Nanobody substitutions against a DUF4174 domain-containing protein

The target was a DUF4174 domain-containing protein from Paracoccaceae.

Target sequence: MVVFGDSPEDPNFLRQMELLARDLPALELRDVVLVTDTDPEARGEWRTRLRPRGFSLVLMDKDLRPVIRKPLPWEVREIVAAIDKFPLRRQEILERNPAGR

Starting nanobody, numbered sequentially along the chain: EVQLVESGGGVVQPGGSLRLSCAASGFSGTPDFMYWYRQAAGIERELIASITLDGYTNYVDSVKGRFTISRDNSENTMYLQMNSLRAEDTGLYYCAALIAIGATSESFELKLYWGQGTLVTVSS

In silico complex, binder last:
């Protein structure tokens, strides 16, 4: 999971980090790797790869492919529900809707 | 290597005060995010307060106005001043921190570390 902000004081970044703090144990249980990037001028590895605009929350699967991108903060309950469905949900969607991929 | 050590727990009467401390060591620099969690019997561990390196604070509603989180970056120590304590504040209080590991100057992988907890009992 990567949390992008425009600065360490970005209101959406601070809100996202506050929401994560409410249930960090749930993320730890799922071995979620947390990365932050609040310096767009430094051109960090994840910023170069994912090319966010402003605040962005990016959830990736175990193959480090972006699955979900959110322009606003998201609660841990929502994040966890999405992560728990990544491998099966992605495969199931492709099998049931091949034209939509 | 990374250690968070809580202190200051004890037994106090309702309406009383306690000051908890959390000393962080075993890493370079200063944690960007530090937290106090508590766990009452039969309940999952819950966040009660947070503080950033720059001093931005947040509190859950049940402790607002009674608890104050602070930090001394020169000593890598966080504090929780607990005033107007109530019986429902009884529990095991944990220090936690998100600490950068393997970081570049631009992006930081953060790892969560926990202390062992300090017990606070509010009873008459």
């Amino acid at each position: 999971m990567v949390v992008f902000g425009d600065s360490p004081e970005d209101p959406n970044f601070l809100r996202q980090m506050e929401l994560l703090a409410r249930d960090l144990p749930a993320l730890e249980l799922r071995d979620v790797v947390l990365v932050t990037d609040t310096d767009p001028e430094a051109r960090g590895e994840w910023r170069t790869r994912l090319r966010p605009r402003g605040f962005s929350l990016v959830l990736m699967d175990k193959d480090l492919r972006p699955v979900i991108r959110k322009p606003l903060p998201w609660e841990v309950r929502e994040i966890v529900a999405a992560i728990d469905k990544f491998p099966l949900r992605r495969q199931e969607i492709l099998e049931r809707n091949p034209a939509g991929r | 290597e990374v250690q968070l050590v809580e202190s200051g727990g004890g037994v106090v009467q309702p309406g009383g005060s306690l000051r908890l401390s959390c000393a962080a060591s075993g890493f370079s620099g200063t944690p960007d995010f530090m937290y106090w969690y508590r766990q009452a019997a039969g309940i999952e561990r819950e966040l009660i307060a947070s503080i950033t390196l720059d001093g931005y604070t947040n509190y859950v509603d049940s402790v607002k106005g009674r608890f104050t989180i602070s930090r001394d970056n020169s000593e890598n120590t966080m504090y929780l001043q607990m005033n107007s304590l109530r019986a429902e504040d009884t529990g095991l209080y944990y220090c936690a921190a998100l600490i950068a590991i393997g970081a570049t100057s631009e992006s930081f992988e953060l790892k969560l570390y926990w202390g062992q907890g300090t017990l606070v009992t509010v009873s008459s």

All structures and changes in binding described here came from computation, and none was measured.

Design 1. Scoring Leu110 to Ile, in the binder's CDR3, suggested far poorer binding than that of the starting design, which served as the first reference. Leu110 had lain against Leu34 in a target strand, with a hydrogen bond joining their backbones. The variant could not be placed reliably on the target. Isoleucine is similarly hydrophobic but branches closer to the backbone, which may have disturbed this pairing.

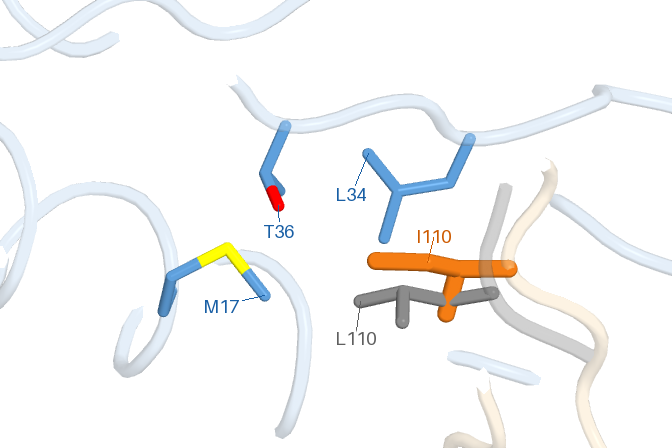
Leu110 to Ile, with the old side chain in gray, the new one in orange, and target Met17, Leu34 and Thr36 in blue. The close-ups each come from a single predicted structure, whose polar contacts are dashed; the description keeps to bonds found in a majority of the models.

Design 2. Binding after Phe33 to Thr, in CDR1, was predicted to be much weaker than the reference's. The phenyl ring had rested on Phe13 and Met17 of a target helix. No dependable complex emerged with threonine, which was probably too small to cover these hydrophobic residues.

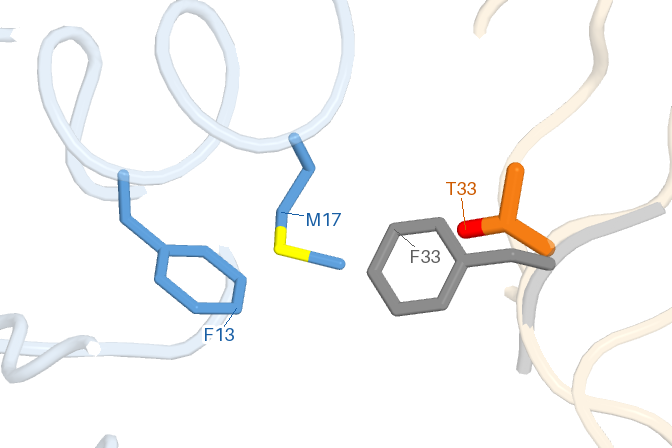
Phe33 to Thr, overlaid on the reference pose beside target Phe13 and Met17.

Design 3. Had the binder taken on Ser107 to Asn, in CDR3, the expected result would have been a large loss of binding. Serine had formed a hydrogen bond with target Asp37, whereas the variant's placement was uncertain. Asparagine can also donate hydrogen bonds, but its larger amide may not have fitted where a hydroxyl did.

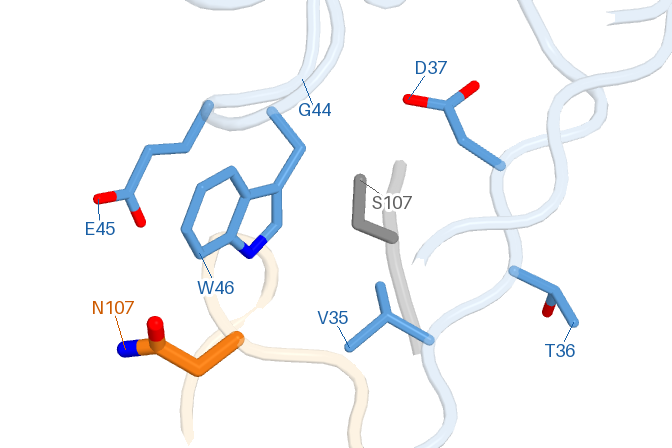
Ser107 to Asn, overlaid on the reference pose near target Thr36, Asp37, Glu45 and Trp46.

Design 4. Basically, Phe33 to Gly pushed predicted binding sharply downward. The substitution removed the whole side chain that had touched target Phe13 and Met17, and no convincing pose remained. Lost hydrophobic contact was the likely cause, perhaps compounded by a more flexible CDR1.

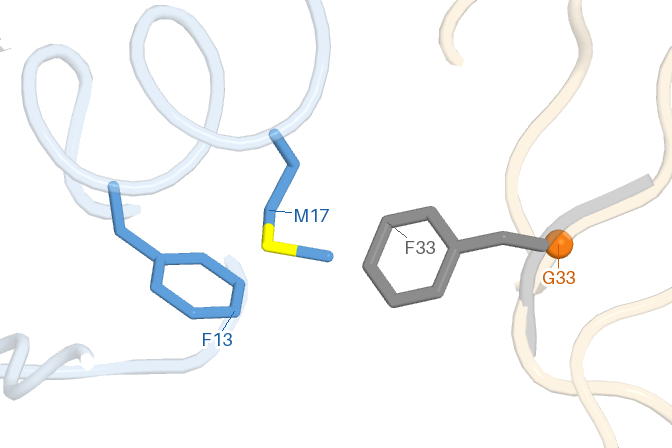
Phe33 to Gly, superimposed on the reference pose with target Phe13 and Met17.

Design 5. Scoring Phe33 to Ser pointed to much poorer binding. As with threonine and glycine, the binder found no well-defined position. Together, the three substitutions implied that target Phe13 and Met17 needed a large nonpolar partner, though they did not establish that it had to be aromatic.

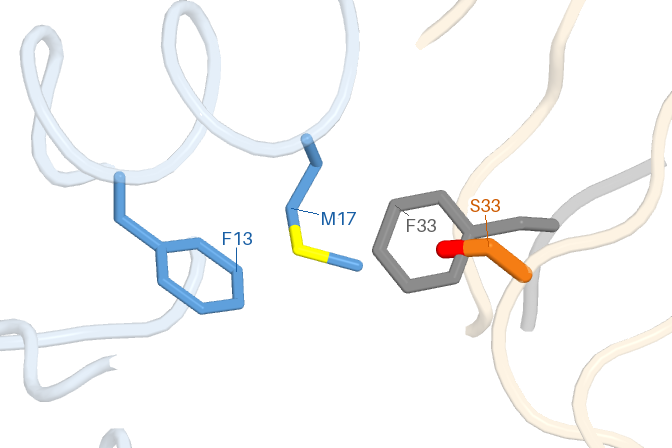
Phe33 to Ser beside target Phe13 and Met17.

Design 6. After Leu98 to Ile, in CDR3, computed binding was far weaker. Leu98 had touched both target Leu24, in a helix, and Leu34, in a strand. The variant yielded no trustworthy pose. Because the two side chains are isomers, shape probably mattered here in addition to hydrophobicity.

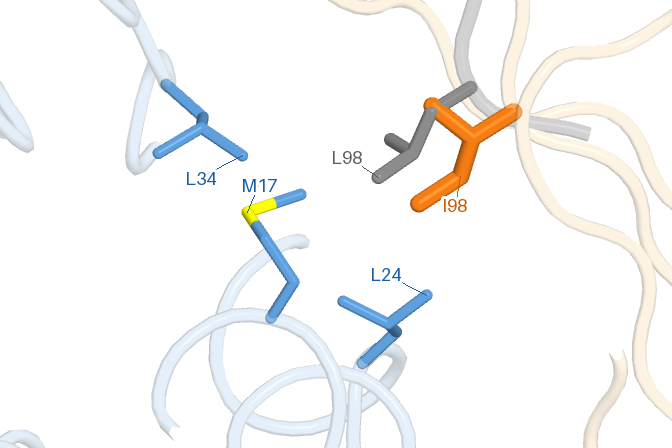
Leu98 to Ile among target Met17, Leu24 and Leu34.

Design 7. Had the binder adopted Thr52 to Ser, in CDR2, the predicted result would have been about the same binding. Threonine had only grazed target Leu14, and serine made no consistent contact. The missing methyl group apparently contributed little, and the starting design remained the reference.

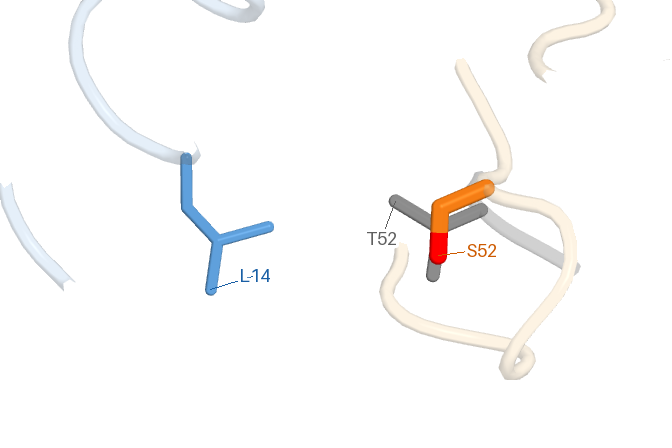
Thr52 to Ser near target Leu14.

Design 8. In essence, Leu110 to Phe drove modelled binding steeply down. The reference's packing and backbone hydrogen bond with target Leu34 gave way to an unresolved arrangement. A ring may have been too bulky, and the isoleucine result likewise suggested a site fitted to leucine's shape.

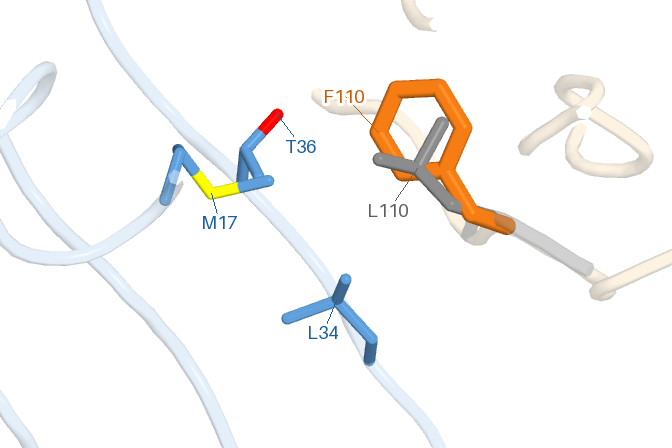
Leu110 to Phe with target Met17, Leu34 and Thr36.

Design 9. Scoring Glu109 to Gln, in CDR3, suggested far poorer binding to the target. Glutamate had leaned on target Val33, and the variant had no reliable pose. That contact did not explain the loss, since glutamine is nearly the same size and no salt bridge had been seen.

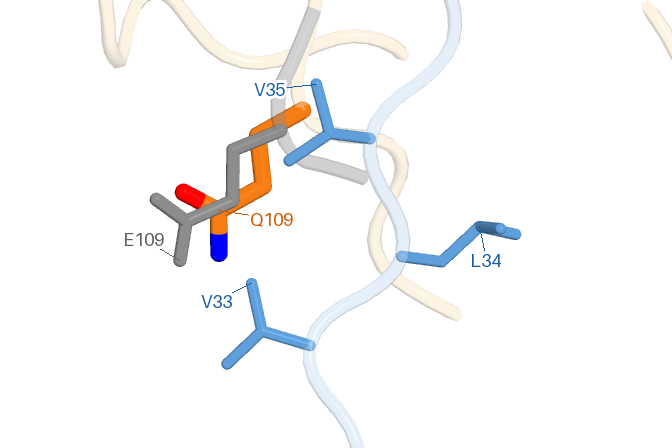
Glu109 to Gln alongside target Val33, Leu34 and Val35.

Design 10. Binding after Asp54 to Arg, in CDR2, was predicted to be stronger. Aspartate had held a negative charge close to Glu9, in a target loop. Arginine instead packed against Glu9 and formed a salt bridge with it, so the gain plausibly came from turning repulsion into attraction. Binder Asn58 also gained a hydrogen bond to target Glu18. This design became the reference, and Arg54 was carried forward.

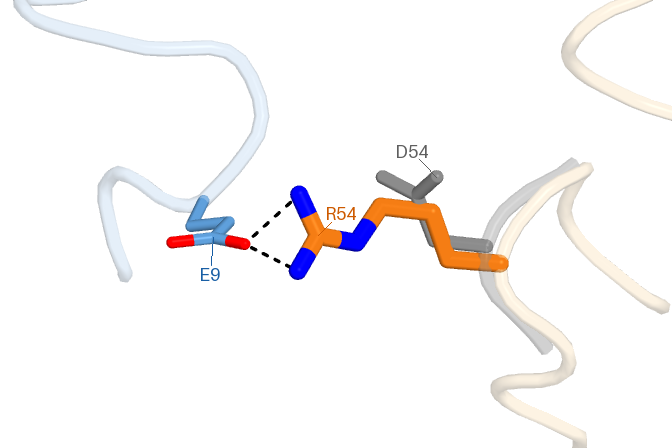
Asp54 to Arg beside target Glu9.

Design 11. Had the new reference taken on Tyr35 to Trp, in CDR1, the computed result would have been a large loss of binding. Tryptophan still touched Ala21 and Leu24 on the target's helical surface, as tyrosine had, but binder Ser107 lost its hydrogen bond to target Asp37. The larger ring may have shifted the binder enough to disturb another part of the interface.

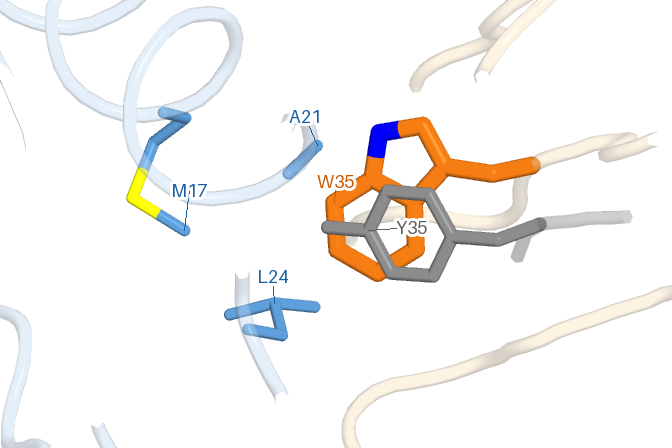
Tyr35 to Trp with target Met17, Ala21 and Leu24.

Design 12. Put simply, Leu112 to Asn, in CDR3, sent predicted binding far lower. Leucine had nestled against target Leu24 and Glu28, while the variant could not be positioned with confidence. A polar amide was probably a poor match for Leu24 and the nonpolar stem of Glu28.

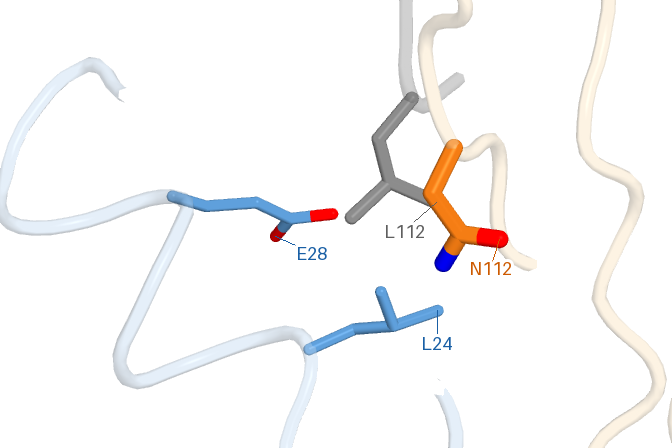
Leu112 to Asn beside target Leu24 and Glu28.

Design 13. Scoring Glu106 to Thr, in CDR3, suggested essentially unchanged binding. Glutamate had touched target Ala42 and Gly44, but threonine kept only Ala42, and binder Asn58 lost its hydrogen bond to target Glu18. These losses were either minor or offset by removing a negative charge near acidic target residues. The reference stood.

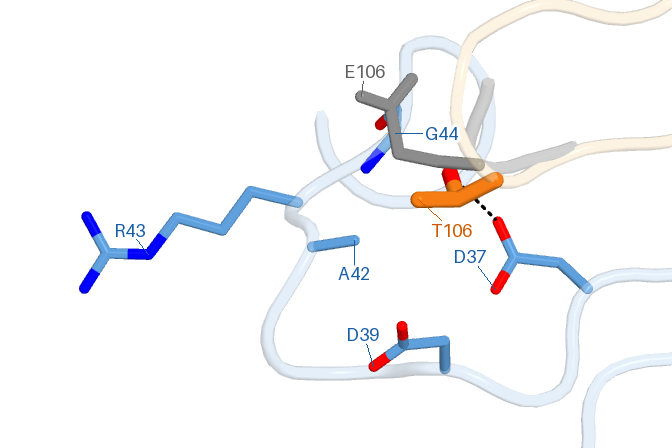
Glu106 to Thr near target Asp37, Asp39, Ala42 and Gly44.

Design 14. Modelled binding after Glu106 to Asp was about the same as the reference's. Like threonine, aspartate kept only the contact with target Ala42, and the bond from binder Asn58 to target Glu18 disappeared. Shortening the side chain while keeping its charge offered no apparent advantage, and the substitution was not kept.

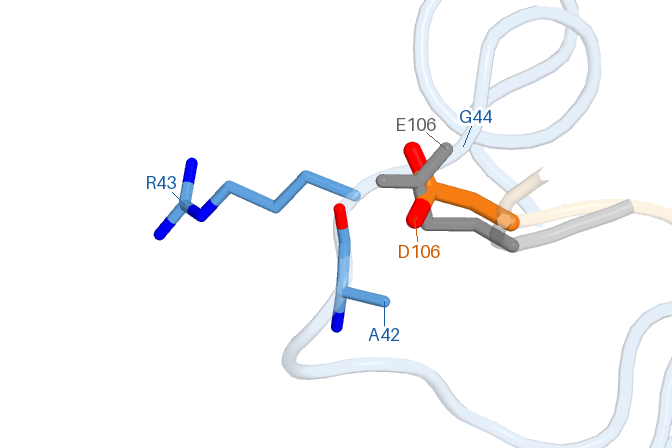
Glu106 to Asp near target Ala42, Arg43 and Gly44.

Design 15. When the binder took on Glu106 to Ser, the predicted result was an improvement in binding. Serine gave up target Ala42 and Gly44, settled against Asp39, and formed hydrogen bonds with Asp37 and the backbone of Asp39. These apparently outweighed the loss of the bond between binder Asn58 and target Glu18. Threonine had also offered a neutral hydroxyl without making these bonds, perhaps because its methyl group hindered the required orientation. This design, carrying Arg54 and Ser106, became the reference.

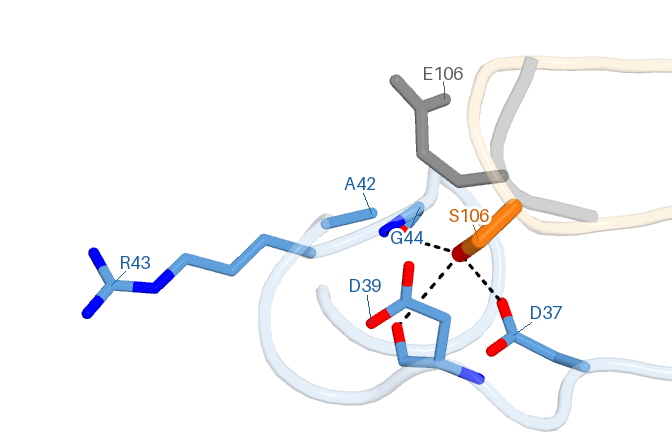
Glu106 to Ser with target Asp37, Asp39, Ala42 and Gly44.

Design 16. Basically, Leu110 to Asp pushed computed binding far below that of the new reference. Aspartate preserved the packing and backbone hydrogen bond with target Leu34 and added hydrogen bonds to the side chain and backbone of Thr36. The contacts alone therefore did not explain the result. Stripping water from a charged group in a site suited to leucine may have cost more than the new bonds returned.

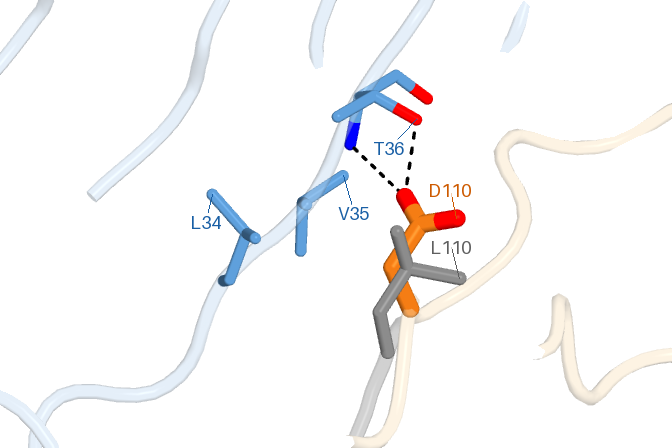
Leu110 to Asp alongside target Leu34, Val35 and Thr36.

Design 17. Scoring Tyr35 to Ser suggested much poorer binding. Tyrosine had covered target Ala21 and Leu24, whereas serine only brushed Leu24. Binder Phe33 exchanged its contact with target Phe13 for one with Ala21, and binder Asn58 regained its hydrogen bond to target Glu18. This rearrangement seemingly could not make up for the missing ring.

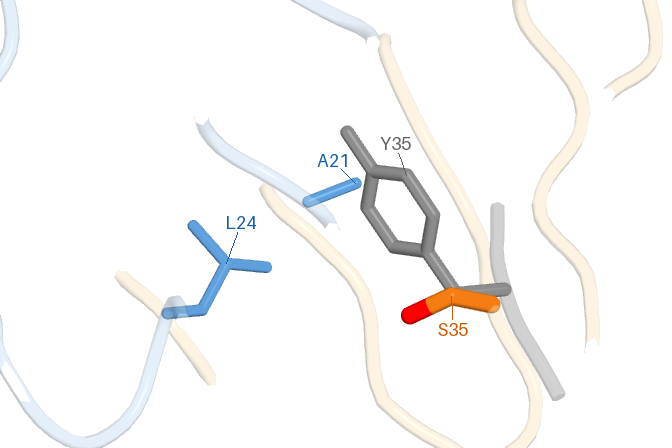
Tyr35 to Ser beside target Ala21 and Leu24.

Design 18. Binding after Leu112 to Phe was predicted to be weaker. The ring kept leucine's contact with target Leu24 but not with Glu28. Binder Trp114 lost both its packing against target Pro25 and its hydrogen bond to Glu28, and binder Tyr35 parted from target Leu24. Although binder Ser107 gained contact with target Trp46, the extra bulk appeared to unseat useful neighbors.

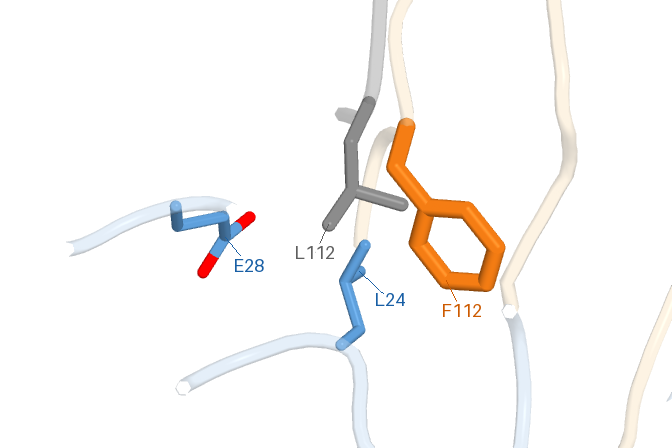
Leu112 to Phe beside target Leu24 and Glu28.

Design 19. Had the binder accepted Tyr35 to Lys, the expected result would have been a severe loss of binding. No credible pose emerged once a flexible, charged chain replaced the ring against target Ala21 and Leu24. Taken with tryptophan and serine, this suggested that the site preferred an uncharged ring of about tyrosine's size.

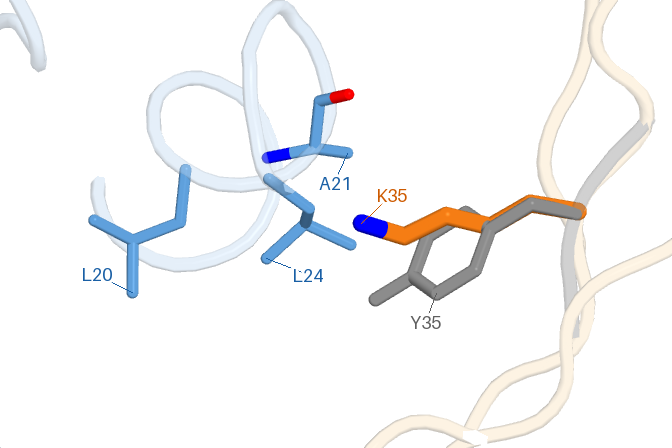
Tyr35 to Lys, overlaid on the reference pose with target Leu20, Ala21 and Leu24.

The best overall was design 15, which combined Asp54 to Arg with Glu106 to Ser. It was predicted to bind far better than the starting nanobody, and its interface was modelled with confidence.

Final sequence: EVQLVESGGGVVQPGGSLRLSCAASGFSGTPDFMYWYRQAAGIERELIASITLRGYTNYVDSVKGRFTISRDNSENTMYLQMNSLRAEDTGLYYCAALIAIGATSSSFELKLYWGQGTLVTVSS

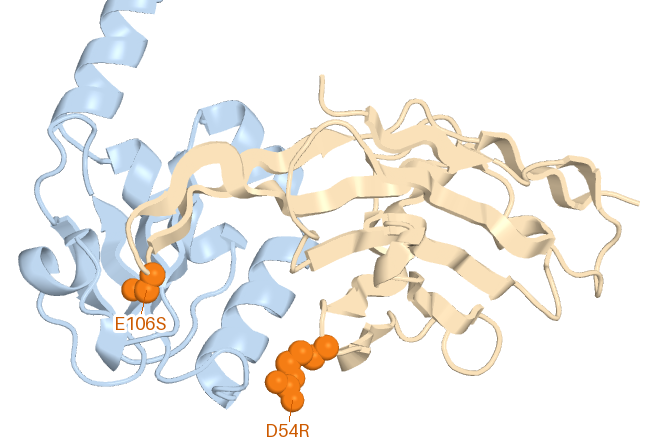
The whole final complex, with the target in pale blue, the binder in pale orange, and the side chains of Arg54 and Ser106 as orange spheres.

The predictions favored a closely fitted hydrophobic center. On the target's helices, this meant binder Phe33 against Phe13 and Met17, binder Tyr35 against Ala21 and Leu24, and binder Leu112 against Leu24 and Glu28, supported by framework residues Tyr37, Leu47 and Trp114. Along the target's strand, they favored leucines at binder positions 98 and 110 against Leu34, with the backbones of binder Phe108 and Leu110 paired to target Thr36 and Leu34. Glutamate was preferred to glutamine at binder position 109, for reasons that remained unclear.

Around that center, the predictions favored partners for the target's acidic residues: a positive arginine at binder position 54 for Glu9, and small serine hydroxyls at 106 and 107 for Asp37, with Ser106 also reaching the Asp39 backbone. They disfavored a negative charge beside target Glu9 and a larger amide at binder position 107. Within the hydrophobic center, every tested change toward a smaller, bulkier, differently branched or more polar side chain lowered predicted binding, even when it added hydrogen bonds.